The target is the thiamine-binding protein domain-containing protein from Acidaminobacter.

Target sequence: MSSMGKAAGLVGAQVIFTPVQTSDVEAAVESALKVIHEFPLSIETNAMATLIRGDLETILDMVSALYKAMDSQGVFTLDIRLSNTCGI

Starting binder sequence: GRLLIRMLENILQRLERGEISFREAYNQVLNIAIENEFEDLIADLNALVREAGSSSSYLKNWSPEAMKKFKKIVEKQIEKLKKALQ

Predicted complex (target, then binder):
Amino acid sequence: MSSMGKAAGLVGAQVIFTPVQTSDVEAAVESALKVIHEFPLSIETNAMATLIRGDLETILDMVSALYKAMDSQGVFTLDIRLSNTCGI
Amino acid sequence: GRLLIRMLENILQRLERGEISFREAYNQVLNIAIENEFEDLIADLNALVREAGSSSSYLKNWSPEAMKKFKKIVEKQIEKLKKALQ
Repeated sequence: MSSMGKAAGLVGAQVIFTPVQTSDVEAAVESALKVIHEFPLSIETNAMATLIRGDLETILDMVSALYKAMDSQGVFTLDIRLSNTCGI
Repeated sequence: GRLLIRMLENILQRLERGEISFREAYNQVLNIAIENEFEDLIADLNALVREAGSSSSYLKNWSPEAMKKFKKIVEKQIEKLKKALQ
């Protein structure tokens, strides 16, 4: 998987969005996910993180848009781990 | 196999019927391509996104040209799968 994905130009990203000092964490997380889903990417969300795979520039554009959208709404941390192995 | 062909055909039909957006169709096909290690399909899908342009076009407006290319890319994969069954 990872070697074939690399040859096809597939990049993996693990995204962890953590609202801080927010009374409605579920609403903040839902807002973040809505932004992520506007991009042409493979998106898998579990209890710990969102796994994203696709084109590198598309992922970077998504991260920029996500940060900006959530920055207008509140305080958070955002962790991004990029890999060329289709996983972390 | 024959299941993958039906899945891909269903995505195109739902897109044509307006039941899913272009972005939804793209993401579903990309997921199938990754799960099944369809390397050429992954490369074609990534190239399509790069050709569609900068980040501003990702969010709302895919050109009719991009949609036409997307359909051709998926149809190409369907034909590969049908050929492999012969």

All structures and binding changes described here are computed predictions, not experimental observations.

What happens when the binder takes Arg23→Tyr and Glu39→Arg? Arg23 hydrogen-bonds to the backbone of target Glu38 and touches target Phe39, while Glu39 rests against target Met4.

Result: The mutant comes out behind the starting design in the prediction. It has no reliably modelled placement on the target, so contacts cannot show which replacement is responsible.

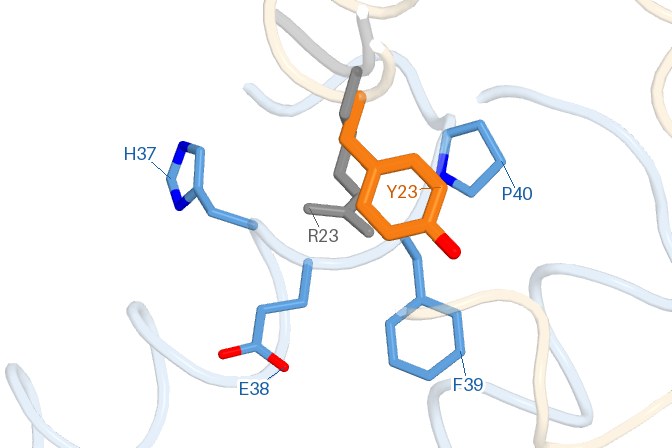
Binder Arg23→Tyr, with the old side chain gray, the new one orange, and target His37, Glu38, Phe39 and Pro40 blue. These views use one predicted model apiece and draw its polar contacts as dashes; a bond that most other predictions lack is treated as absent in the text.

How does the binder fare with Tyr26→Trp, Ile42→Glu and Tyr58→Asn? Tyr26 touches target Pro40, and Ile42 meets target Ala8 and Leu10. Tyr58 lies against target Phe39, Pro40 and Asp61 and hydrogen-bonds to target Thr58.

Result: The prediction puts it far behind the start, with no dependable arrangement of the complex. A charge beside nonpolar target residues is one possible cost.

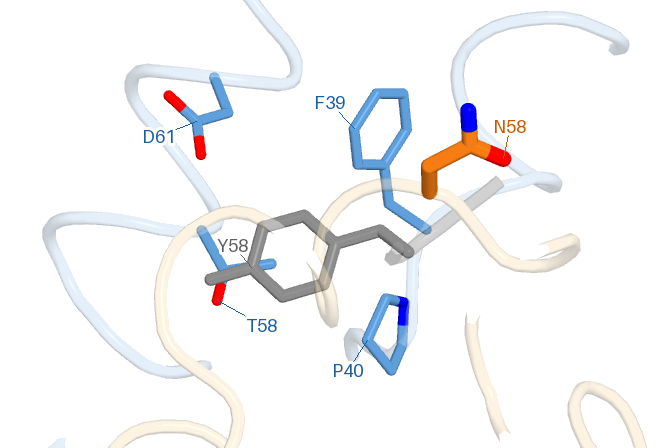
Binder Tyr58→Asn beside target Phe39, Pro40, Thr58 and Asp61.

What about Tyr26→Met, Ile34→Ser and Asn46→Arg in the binder? Tyr26 contacts target Pro40, and Ile34 target Leu10 and Arg53. Asn46 hydrogen-bonds to the target backbone at Ala8 and Gly9 and touches target Asp55.

Result: This mutant falls far behind in the prediction, and the start remains the running best. Its placement is uncertain, though lost nonpolar surface may contribute.

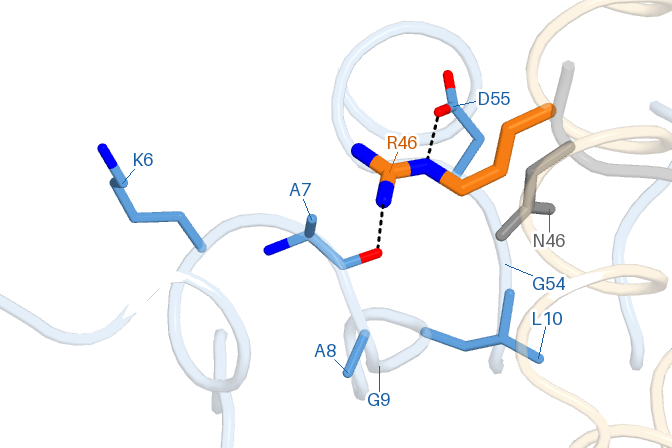
Binder Asn46→Arg near target Ala8, Gly9, Leu10 and Asp55.

What if the binder's Tyr26, on target Pro40, and Asn46, bonded to the target backbone, instead undergo Tyr26→Phe and Asn46→Leu?

Result: The pair comes out ahead in the prediction and becomes the running best. Phe26 stays on target Pro40, while Leu46 gives up the hydrogen bonds and settles against target Gly9, Leu10, Gly54 and Asp55. Glycines leave room for a nonpolar side chain to approach, which may favor leucine, but neither replacement is tested alone.

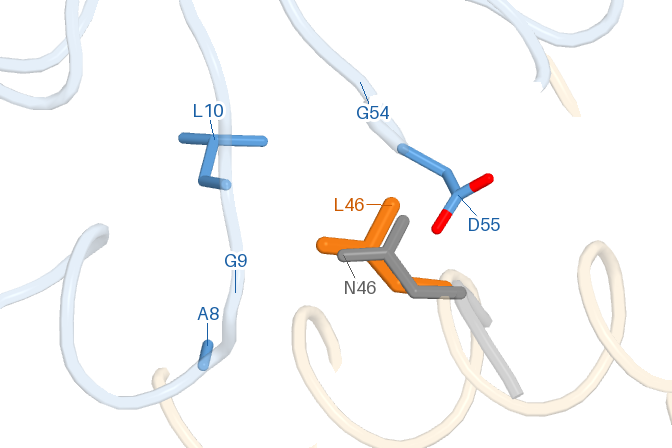
Binder Asn46→Leu among target Ala8, Gly9, Leu10, Gly54 and Asp55.

How do Asn31→Asp, Ser57→Pro and Tyr58→Arg affect the binder? Asn31 hydrogen-bonds to target Ser42. In the running best, neither Ser57 nor Tyr58, both in a loop, keeps a lasting target contact.

Result: Ahead in the prediction, this mutant carries all three replacements forward. Asp31 retains the hydrogen bond, Pro57 grazes the target, and Arg58 forms a salt bridge with target Glu38 while leaning on target Phe39. That charge pairing plausibly helps, though its share is unknown.

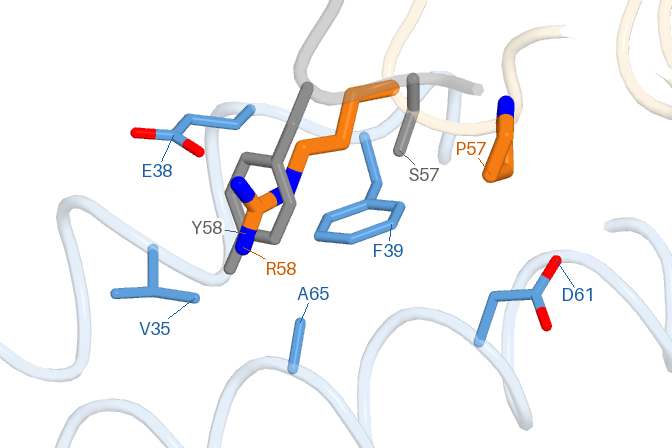
Binder Tyr58→Arg and Ser57→Pro near target Glu38, Phe39 and Asp61, with the old binder overlaid on the new pose.

What does Leu59→Pro do, at a binder loop position with no consistent target contact?

Result: It comes out about level with the running best in the prediction, and leucine stays. Proline makes no lasting contact either, which may be why little changes.

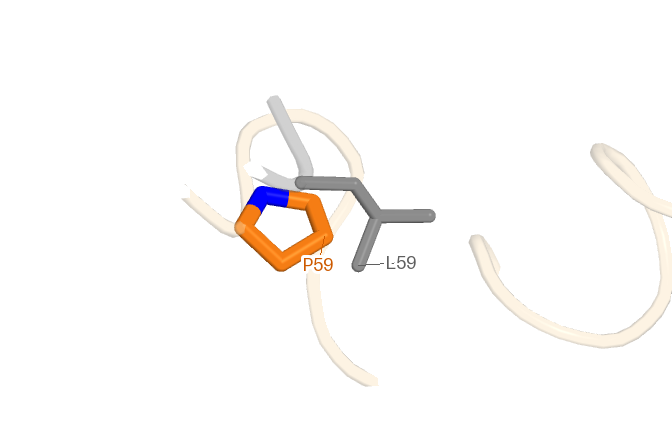
Binder Leu59→Pro, with no target residue close enough to draw.

What follows from Val49→Thr in the binder's third helix, where valine touches target Pro40?

Result: The mutant lands behind in the prediction. Threonine keeps the contact and is similar in size, so the cost may lie in exchanging a methyl group for a hydroxyl near the nonpolar proline ring.

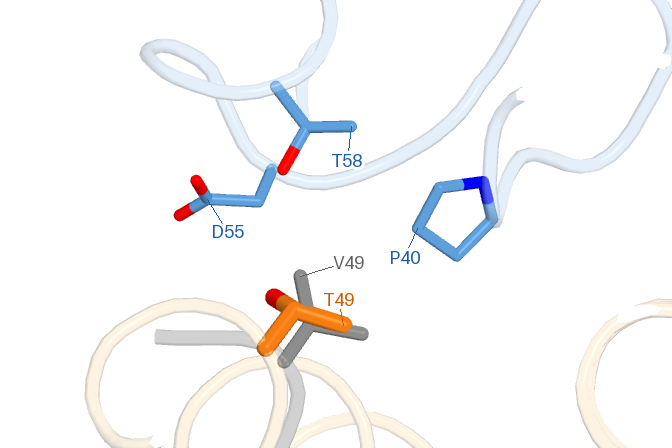
Binder Val49→Thr beside target Pro40, Asp55 and Thr58.

How does the binder respond to Leu46→Tyr, Val49→Tyr and Pro57→Trp? Leu46 covers target Gly9, Leu10, Gly54 and Asp55, Val49 meets target Pro40, and Pro57 skims the surface nearby.

Result: It comes out far behind in the prediction. Tyr46 hydrogen-bonds to the target backbone at Pro40 and Asp55 but leaves target Gly9 and Leu10. Tyr49 and Trp57 both lie on target Pro40, and binder Arg23 loses contacts. Together, the large rings may crowd the interface.

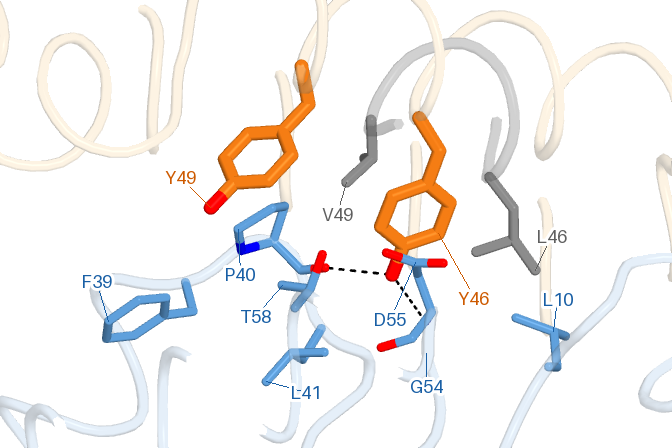
Binder Leu46→Tyr and Val49→Tyr near target Leu10, Pro40, Asp55 and Thr58.

What is the effect of Leu30→Phe in the binder's second helix, where leucine rests on target Leu41 and Ser42?

Result: The prediction is essentially unchanged, and the replacement is not kept. The ring also reaches target Pro40 and Gly54, and binder Asp31 and Arg50 gain hydrogen bonds to the target backbone. Binder Arg23 loses contacts, however, so gains and losses may cancel.

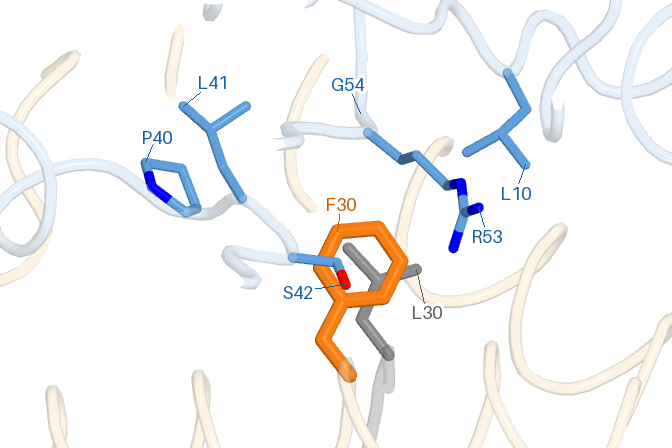
Binder Leu30→Phe among target Pro40, Leu41, Ser42 and Gly54.

What about Leu30→Ile with Leu46→Phe? The binder's Leu30 touches target Leu41 and Ser42, and its Leu46 covers the patch around target Gly9 and Gly54.

Result: This pair comes out behind in the prediction. Ile30 keeps only target Ser42, while Phe46 reaches the same residues as leucine did. Poorer reach at binder position 30 or excess bulk at 46 could be responsible.

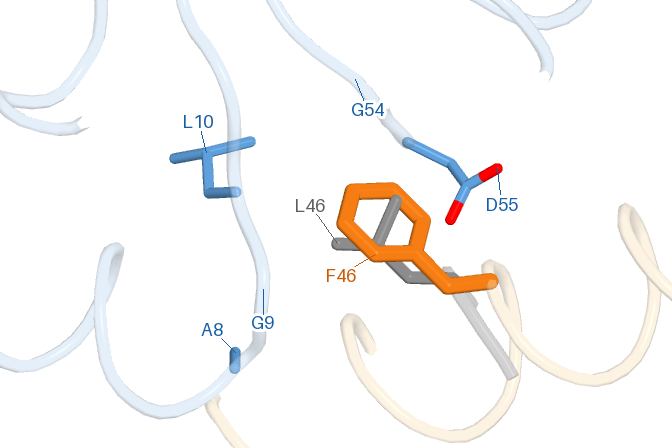
Binder Leu46→Phe beside target Gly9, Leu10, Gly54 and Asp55.

How does Gly53→Ser fare, at a site in the binder's third helix with no regular target contact?

Result: The prediction places it behind the running best. Serine only brushes target Pro40, while binder Arg23 loses contacts and binder Val49 and Leu59 gain some. These shifts offer no clear explanation.

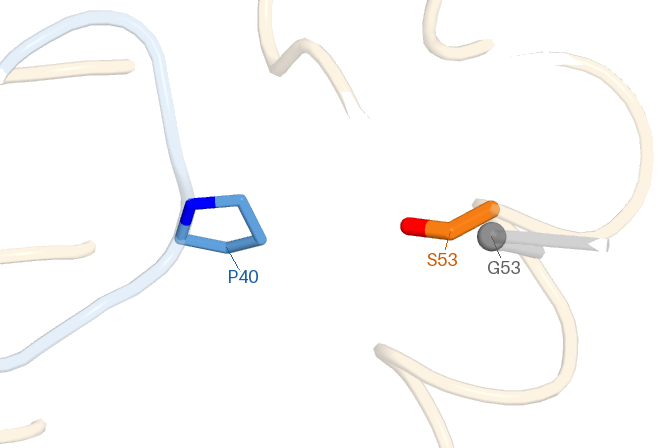
Binder Gly53→Ser near target Pro40.

What comes of Arg23→Lys, Glu37→Gln and Glu39→Met in the binder? Arg23 now lies along target His37, Glu38 and Phe39, hydrogen-bonding to the histidine's backbone. Both binder glutamates touch target Met4.

Result: The mutant is roughly even in the prediction and is set aside. Lys23 forms a salt bridge with target Glu38, Gln37 moves to target Met1, and Met39 stays on target Met4. The exchanged contacts may be of similar worth.

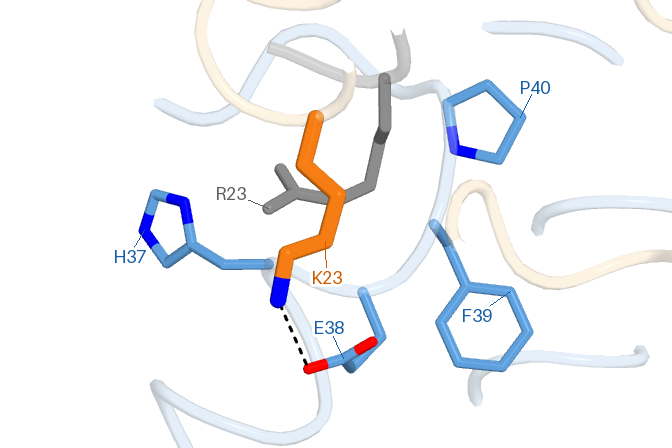
Binder Arg23→Lys beside target His37, Glu38, Phe39 and Pro40.

What if the binder takes Ile42→Arg, Arg50→Lys and Trp62→Tyr? Ile42 sits against target Met4, Ala8 and Leu10, Arg50 forms a salt bridge with target Asp55, and Trp62 touches target Pro40.

Result: It drops far behind in the prediction. Lys50 preserves the bridge, but Tyr62 scarcely reaches the proline. Arg42 hydrogen-bonds to the backbone of target Ala8 and loses target Met4, as do binder Glu37 and Glu39. Reduced nonpolar contact is a likely cause.

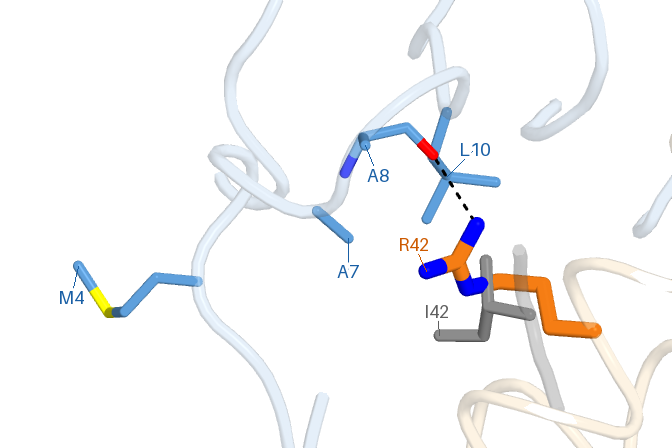
Binder Ile42→Arg near target Met4, Ala7, Ala8 and Leu10.

How do Leu30→Phe, Ile34→Val and Val49→Thr behave together in the binder? Leu30 touches target Leu41 and Ser42, Ile34 target Leu10 and Arg53, and Val49 target Pro40.

Result: The combination comes out ahead in the prediction and becomes the running best. Phe30 adds target Leu10, Pro40 and Gly54, Val34 trades target Leu10 for Ser42, and Thr49 adds target Thr58. Alone, Phe30 is neutral and Thr49 unfavorable, so context may matter: perhaps the smaller valine lets the ring reach target Leu10. Valine is not tested separately.

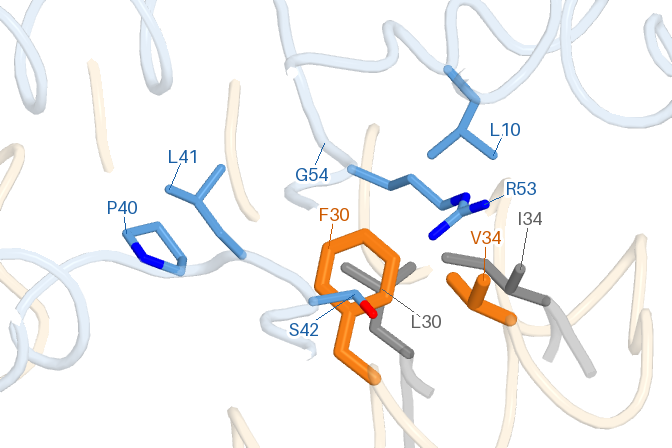
Binder Leu30→Phe and Ile34→Val among target Leu10, Pro40, Ser42 and Arg53.

What do Phe30→Leu and Glu37→Gly do to this binder? Phe30 spans target Leu10, Pro40, Leu41, Ser42 and Gly54, and Glu37 touches target Met4 from a loop.

Result: The prediction leaves the mutant far behind. The binder shifts, with Leu30 on target Leu10 and Arg53, Gly37 hardly meeting target Met4, and Phe26 off target Pro40. Losing the ring while Val34 is present may leave a gap, and glycine may loosen the loop.

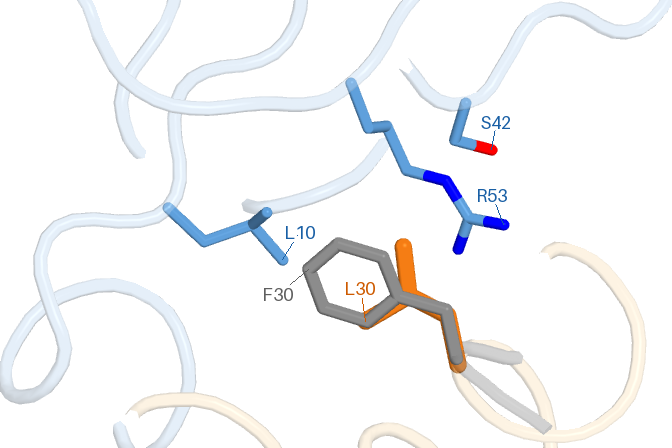
Binder Phe30→Leu near target Leu10, Ser42 and Arg53, with the old binder overlaid on the new pose.

What about Phe26→Gln, Arg50→Met and Leu59→Ala in the binder? Phe26 touches target Pro40, and Arg50 pairs with target Asp55 and hydrogen-bonds to the backbone of target Ala8. Leu59 now lies along target Glu38 to Pro40, sharing a backbone hydrogen bond with that glutamate.

Result: This mutant comes out far behind in the prediction, without a trustworthy placement. Removing both a salt bridge and nonpolar cover could explain it.

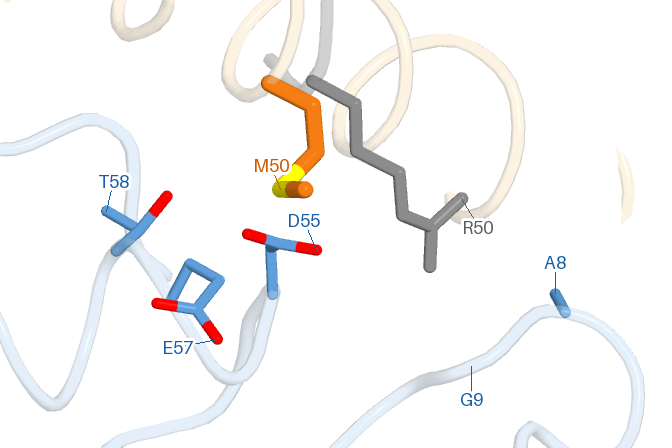
Binder Arg50→Met near target Ala8 and Asp55, with the mutant overlaid on the earlier pose.

What happens with Arg23→Ala, where the binder's arginine rests against target His37 and Glu38?

Result: The mutant comes out ahead in the prediction and is kept. Alanine only grazes target His37, and binder Glu37 leaves target Met4, so contacts do not explain the gain.

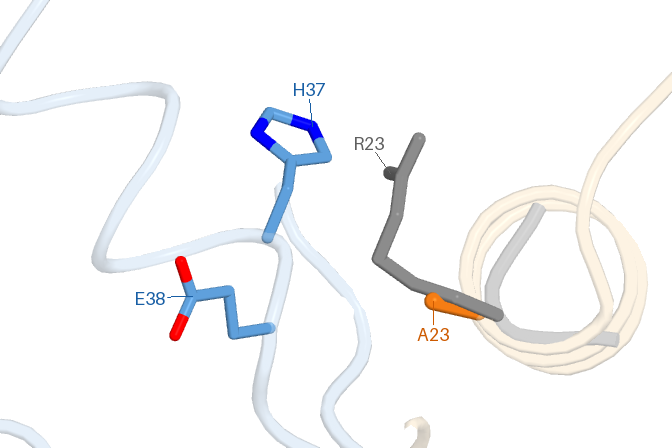
Binder Arg23→Ala beside target His37 and Glu38.

That mutant is the best overall, far ahead of the start in the prediction and with a confidently modelled interface. It carries Arg23→Ala, Tyr26→Phe, Leu30→Phe, Asn31→Asp, Ile34→Val, Asn46→Leu, Val49→Thr, Ser57→Pro and Tyr58→Arg.

Final binder sequence: GRLLIRMLENILQRLERGEISFAEAFNQVFDIAVENEFEDLIADLLALTREAGSSSPRLKNWSPEAMKKFKKIVEKQIEKLKKALQ

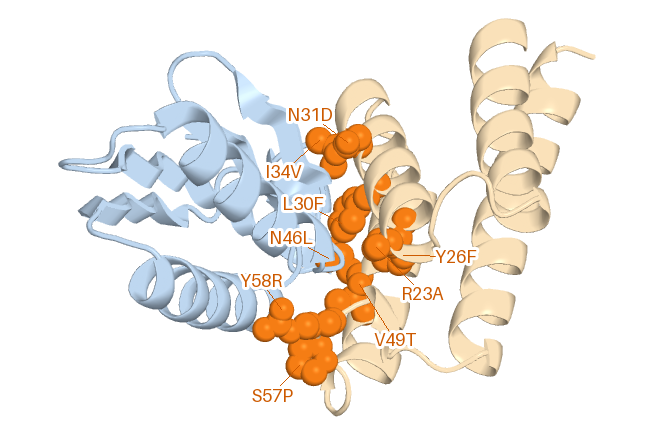
The whole final complex, with the target pale blue, the binder pale orange and side chains that differ from the start as orange spheres.

What does this target want from a binder?

The predictions favor largely nonpolar cover around target Pro40, supplied by binder Phe26, Phe30, Thr49, Leu59 and Trp62, and around target Leu10, supplied by binder Phe30, Ile42 and Leu46. Phe30 and Thr49 come out ahead only in combination with Val34. Alanine is preferred to arginine at binder position 23.

Polar contacts complete the favored interface. Binder Asn27 hydrogen-bonds to the target backbone at Phe39 and Leu41, and binder Asp31 to target Ser42 and the backbone of target Ile43. Binder Arg50 and Arg58 supply positive charges for target Asp55 and Glu38, respectively.

In the binder, the predictions disfavor serine at 53 and threonine alone at 49. They also argue against a charge at 42, arginine or aromatic rings at 46, and stripping nonpolar cover from target Pro40, though these cautions rest on mutants with several replacements.